Scientist: The binder covers a surface of strands and loops on ParA, a plasmid partitioning protein from Pseudomonas.

The target sequence is: MSSHHCRIENGSLWIESQRVCLPYPADTFLLFKGIVLIRLESPPGEGFNRNIFAFSMAGEVLWQIEESPHGTQADKPFMSLHCDDNAQVIAGCWNGVTYSVNVENGKIQVIQFNK

The starting minibinder, of 94 residues, is: MKKEELKKIFKEVYEEDGYMLVILAEAAYNVYSLIKAGGGKVTPDEAKKLLRYFAKQNKKLYEDLLKNYKDRIEKFKKAKSIDEAFEIVYKEVN

A model of the two together, with the target as the first chain:
């Protein structure tokens, strides 16, 4: 029986007993089909919009989320990350658009535009 | 990105920011692994920014870096020049 754990502690993501190297502090994670999805803090003014990464349970980077192509603002990071009732991974963007995330490669597709 | 572009970025950050080679090499390992995995397009400017951000975090968490990635880190610590460090990282990714 495995008691493998992921946790965020003081902005660090731990997968089992190892800290994963990240370019920004970790904020939220999601375990999905053996993949660790992590949303990072995105400081205002730095334009760090691709703030979701995927790691294997061994701590190897798999992909970084695709940047939203919508809106004209420079700062449009992802502000939410969750799994819905249909086992879809959902990311909400600062630009008001909601996307599904392809967990195999980090590409996004629009689910909803806000009006 | 081509190998020459990756090497140029690696050398620029080393020369401009002055990180220890082991810190920068580990940062480059993460960035180049991301590029190799094909998880979205990464422009040269974005790769350079990511390299700097990873290096900054690695420096902040240096003790954990030395502990958590022993095999890879030991190879990076053997580098005696920026050119050697880049070649080691490139080999580890590929």

How do they meet?

Colleague: The structures and binding outcomes here are all computed, not measured. Binder L34, on helix 2, rests against target F53, V61, W63 and Q64. The following loop reaches target R50, and helix 3 runs along target R19 to Y24. Each trial is compared with the template, the best design so far.

Scientist: What happens to binding with Q57L?

Colleague: Predicted binding decreases. Binder Q57, on helix 3, only grazes target L22, and with leucine the complex is uncertain. A greasy side chain might seem a natural neighbour for L22, so the contacts do not explain the loss.

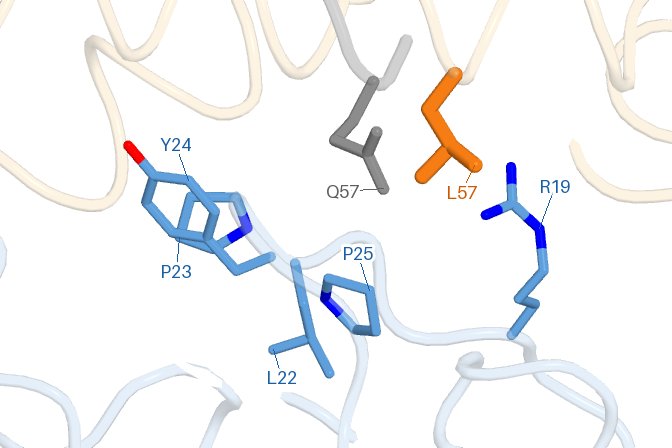
Q57L near target L22, P23 and Y24, with the old side chain gray, the new one orange and target residues blue. Each close-up shows one of several predicted models, with close polar atoms joined by dashes; the discussion ignores those that don't recur across predictions.

Scientist: Is L34V/G40Y/F54V/L65E bad news for binding?

Colleague: Yes, it is predicted to be. Binder L34 covers the patch around target W63, and binder F54 lies against target C21, L22 and P23. G40 and L65 make only glancing contact. The variant cannot be placed reliably. Shrinking two hydrophobic side chains may cost packing, but no substitution can be blamed alone.

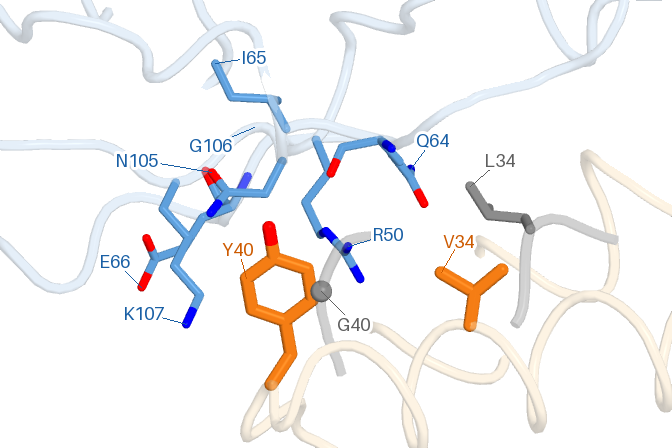
L34V and G40Y laid onto the template's pose, near target R50, Q64 and N105.

Scientist: In what direction, if any, does L34D/L61M/D64V/L65M move binding?

Colleague: Downward, in the prediction. Binder L61 and D64 both lean on target R19, with D64 forming a salt bridge, while L65 skims R19 and C21. The new contacts are uncertain, but valine cannot keep that bridge, and aspartate at 34 would bring a charge to a largely hydrophobic patch. Either could hurt.

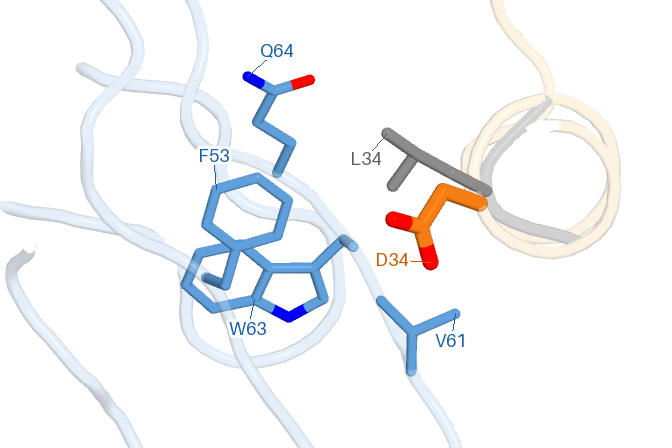
L34D laid onto the template's pose, with target F53, V61, W63 and Q64.

Scientist: What happens to affinity when Q57F is introduced?

Colleague: Predicted affinity falls. An aromatic ring replaces the glutamine that brushes target L22, and no dependable arrangement emerges. As with leucine, hydrophobic bulk seems unwelcome here.

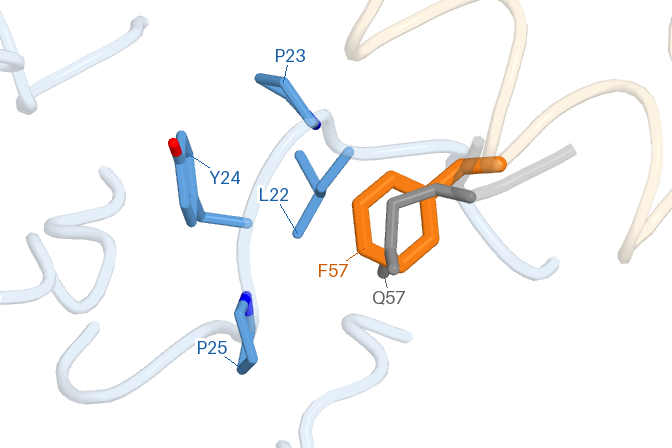
Q57F beside target L22, P23, Y24 and P25.

Scientist: What is the outcome of D64E for complex formation?

Colleague: Complex formation is predicted to be disfavoured. Binder D64 pairs with target R19, and glutamate keeps the charge but extends it by one carbon. Its placement is unresolved, though the result suggests that reach matters as well as charge.

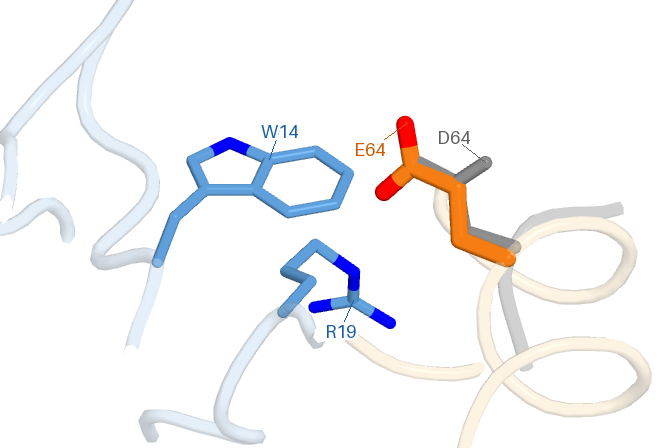
D64E laid onto the template's pose, with target W14 and R19.

Scientist: How does G39W fare against the template?

Colleague: It is predicted to fare worse. Binder G39 sits in the loop, lightly touching target R50, Q64 and N105. The tryptophan variant has no trustworthy fit, perhaps because the loop lacks room for so large a ring.

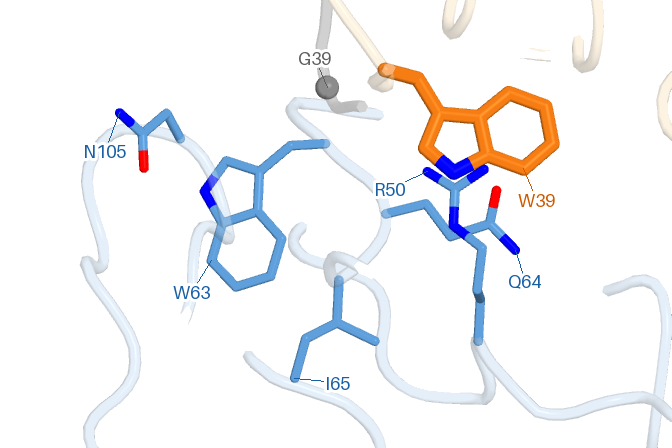
G39W laid onto the template's pose, near target R50, W63, Q64 and N105.

Scientist: What happens to binding with N58D?

Colleague: Modelled binding decreases. Binder N58, on helix 3, just reaches target C21. Aspartate has nearly the same shape, so its charge is the likely cause, but the new complex is too uncertain to show how.

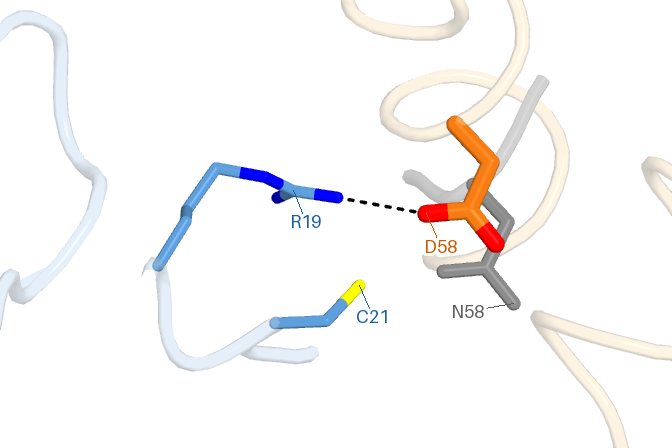
N58D near target R19 and C21.

Scientist: Is Q57Y bad news for binding?

Colleague: Yes, according to the prediction. Glutamine's slight contact with target L22 gives way to an unsettled complex. Tyrosine fares worse than glutamine, as leucine and phenylalanine do, so a hydroxyl apparently does not make up for the hydrophobic bulk.

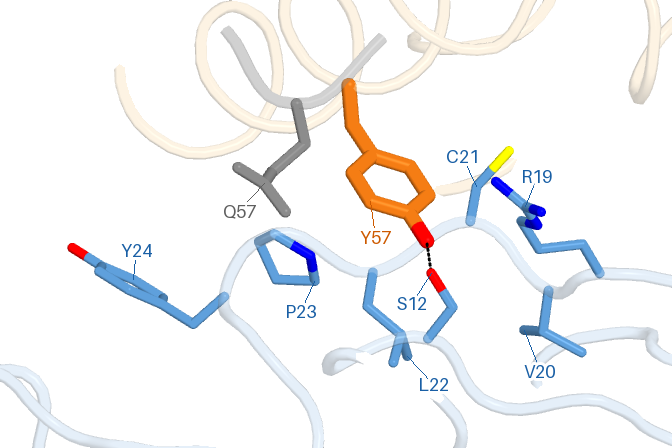
Q57Y alongside target C21, L22, P23 and Y24.

Scientist: In what direction, if any, does V42Y move binding?

Colleague: Sharply upward, in the prediction. Binder V42, in the loop, hardly reaches target R50. Tyrosine lies against target R50 and Q64 and hydrogen-bonds to both, although binder E46 loses its packing against R50. A ring with a polar tip probably suits these long polar side chains. This variant becomes the template.

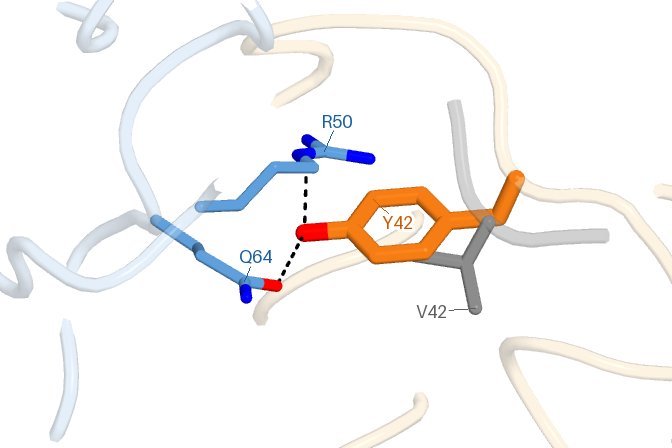
V42Y with target R50 and Q64.

Scientist: What happens to affinity when Y53V is introduced?

Colleague: Predicted affinity rises. Binder Y53, on helix 3, sits against target P23 and Y24 and hydrogen-bonds to Y24. Valine keeps the packing without that bond. Meanwhile, binder K49 gains a hydrogen bond to the backbone of target E46, and binder Q57 settles against target L22 and P23. The smaller side chain may let the helix seat better. Y53V is carried forward.

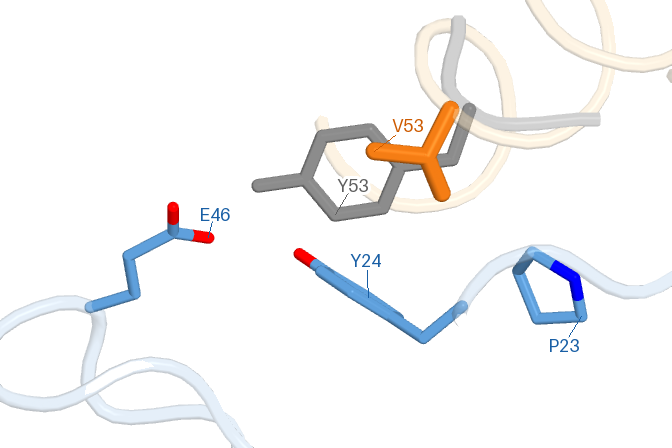
Y53V with target P23, Y24 and E46.

Scientist: What does Y29F/L34Y/G39K/F54V do to complex formation?

Colleague: It is predicted to be strongly disfavoured. Binder Y29 grazes target E60, and G39 skirts the region around target N105. L34 covers its hydrophobic patch, and F54 now rests on target P23. No reliable structure emerges. Enlarging 34 while shrinking 54 could spoil the fit, but the other substitutions may contribute.

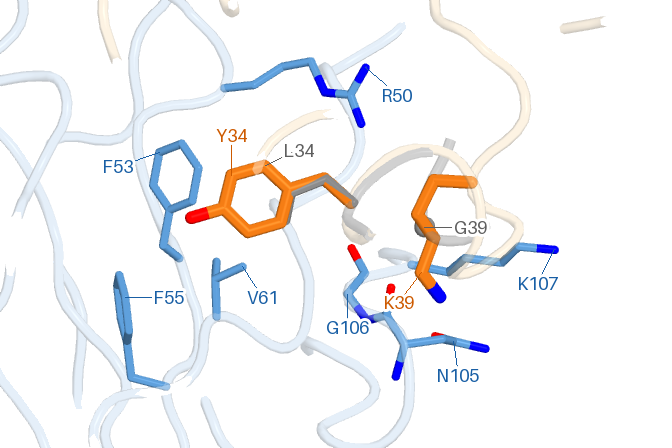
L34Y and G39K laid onto the template's pose, near target R50, F53, V61 and N105.

Scientist: How does G39S/E46Y/Q57A/Y69K fare against the template?

Colleague: It is predicted to fare better. Serine at 39 turns a glancing contact into a hydrogen bond with the backbone of target N105. Tyrosine at 46 trades a salt bridge with target R50 for packing against it and a hydrogen bond to target Q64. Alanine at 57 gives up glutamine's packing against target L22 and P23.

At 69, lysine loses tyrosine's packing against target G59 and E60 but keeps the bond to the G59 backbone, adding a salt bridge with E60 and a hydrogen bond to target Q18. Elsewhere, binder F54 gains contact with target F53, and binder L65 with target C21, while Y42 stops resting on target Q64. Better polar pairing may explain the gain, though no substitution is isolated. All four enter the template.

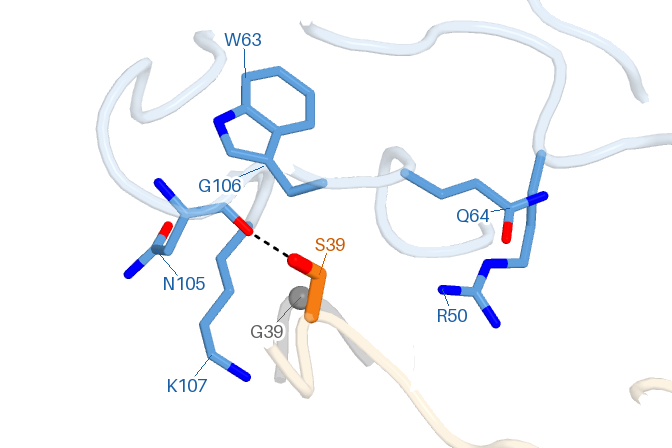
G39S near target R50, Q64, N105 and G106.

Scientist: What happens to binding with F54I/L61M/K69T/R72K?

Colleague: Predicted binding decreases steeply. Binder F54 contacts target P23 and F53, L61 lies over target R19 and C21, and both K69 and R72 form salt bridges with target E60. The variant's position is unclear. Threonine cannot keep its bridge, and reshaping the hydrophobic side chains may add to the damage.

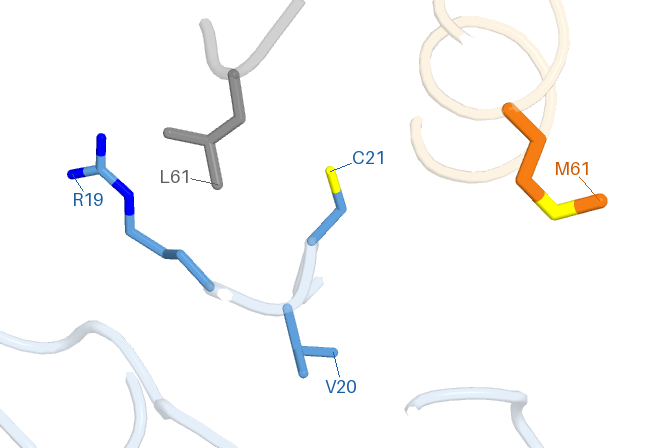
L61M laid onto the template's pose, with target R19, V20 and C21.

Scientist: Is K41R/Y42E/F54N/N68H bad news for binding?

Colleague: Yes, very bad news in the prediction. The backbone of binder K41 bonds to target R50, Y42 bonds to target R50 and Q64, and N68 rests against target Q18. The new contacts cannot be assigned. Losing the rings at 42 and 54 plausibly outweighs any attraction between glutamate and R50, though the effects are not separable.

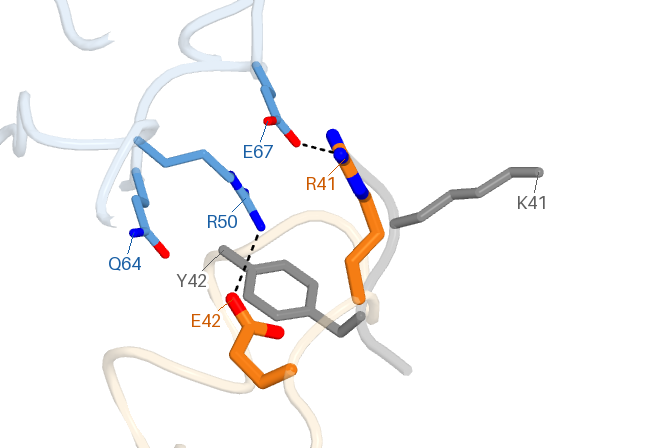
K41R and Y42E near target R50, Q64 and E67.

Scientist: In what direction, if any, does R72V move binding?

Colleague: Downward, as modelled. Binder R72, on helix 3, pairs with target E60, whereas valine makes no lasting contact. Binder A57 and N68 gain contacts, but Y46, L65 and K69 lose theirs with target R50, C21 and Q18, respectively. A short, uncharged side chain presumably cannot secure this end of the interface.

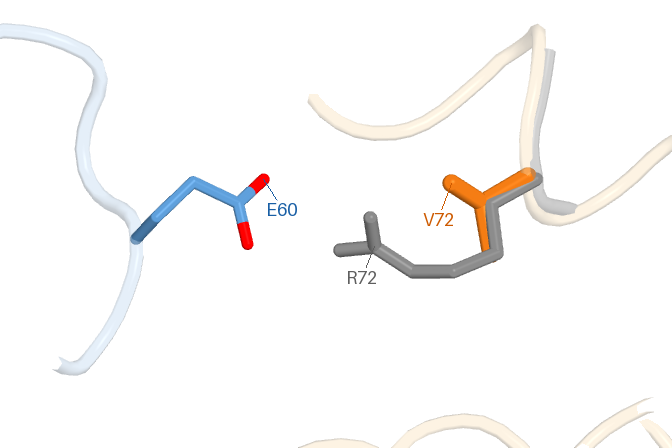
R72V with target E60.

Scientist: What happens to affinity when R72G is introduced?

Colleague: Predicted affinity falls a long way. The bridge from 72 to target E60 disappears again, as do contacts from binder L65 to target C21 and from N68 and K69 to target Q18. A new hydrogen bond from binder Y29 to E60 does not compensate. Glycine may also loosen the helix, which could explain the larger loss than with valine.

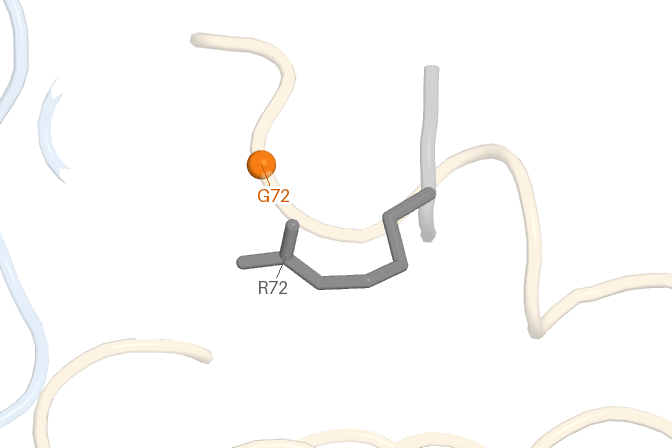
R72G, with the old binder laid onto the new pose and no target residue close enough to draw.

Scientist: What is the outcome of L50K/L61I/D64I/N68S for complex formation?

Colleague: It is predicted to be heavily disfavoured. Binder L50 scarcely meets target Q64, but L61 and D64 hold target R19, and N68 touches target Q18. The variant finds no convincing placement. Isoleucine at 64 cannot form the salt bridge, and branching near the backbone may suit the helix poorly, though neither explanation is tested alone.

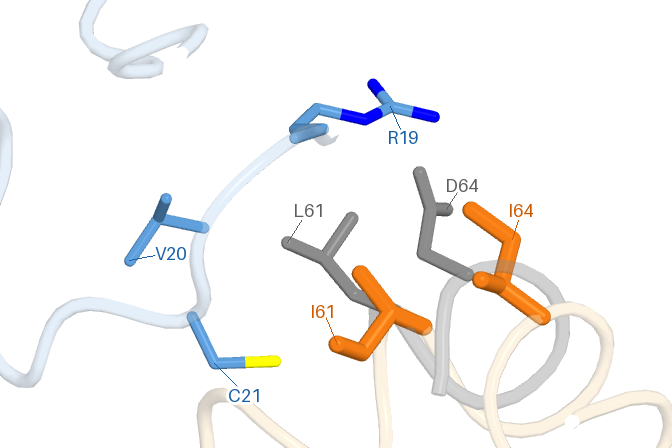
L61I and D64I laid onto the template's pose, with target R19, V20 and C21.

Scientist: How does L65M fare against the template?

Colleague: About equally, in the prediction. Binder L65 nestles against target C21, which methionine only brushes. Binder A57 gains packing against target C21 and L22, and N68 bonds to the backbone of target R19, while K69 loses its bond to target Q18. These shifts may cancel out. The template keeps leucine.

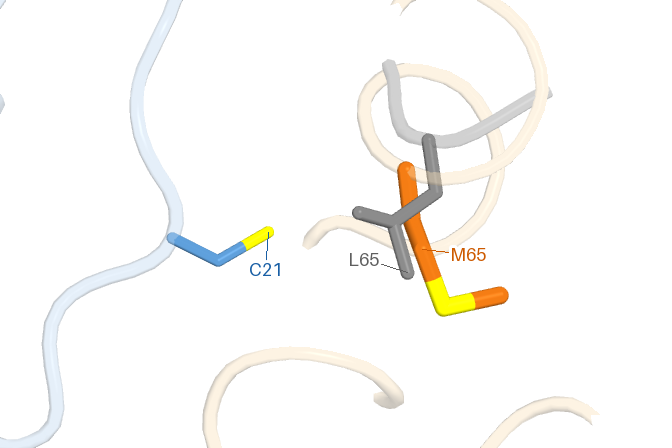
L65M with target C21.

Scientist: Which design ranks best overall?

Colleague: The one carrying G39S/V42Y/E46Y/Y53V/Q57A/Y69K, which is predicted to bind far better than the start and has a confidently modelled interface.

Its sequence is: MKKEELKKIFKEVYEEDGYMLVILAEAAYNVYSLIKAGSGKYTPDYAKKLLRVFAKANKKLYEDLLKNKKDRIEKFKKAKSIDEAFEIVYKEVN

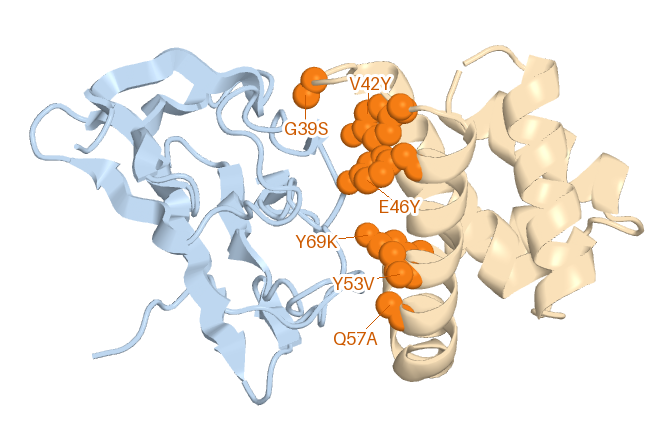
The whole final complex, with the target pale blue, the binder pale orange and side chains that differ from the start as orange spheres.

Scientist: What does this target want from a binder?

Colleague: The predictions favour a closely fitted hydrophobic centre with polar contacts on either side. In the centre, binder L34 covers target F53, V61, W63 and Q64, binder F54 meets target P23 and F53, and binder L61 lies over target R19 and C21. These three are changed only in combinations, so the case for each is indirect. At binder 53, compact valine is preferred to tyrosine, while 65 accepts leucine or methionine.

On one side, the clearest preference is for tyrosine at binder 42, against target R50 and Q64. On the other, the predictions favour aspartate at binder 64 for target R19, and arginine at 72 for target E60. Binder S39, Y46, A57 and K69 are favoured as a group.

They argue against large hydrophobic or aromatic side chains at binder 57, tryptophan at 39, aspartate at 58, lengthening D64 to glutamate, and replacing R72 with something short and uncharged, especially glycine.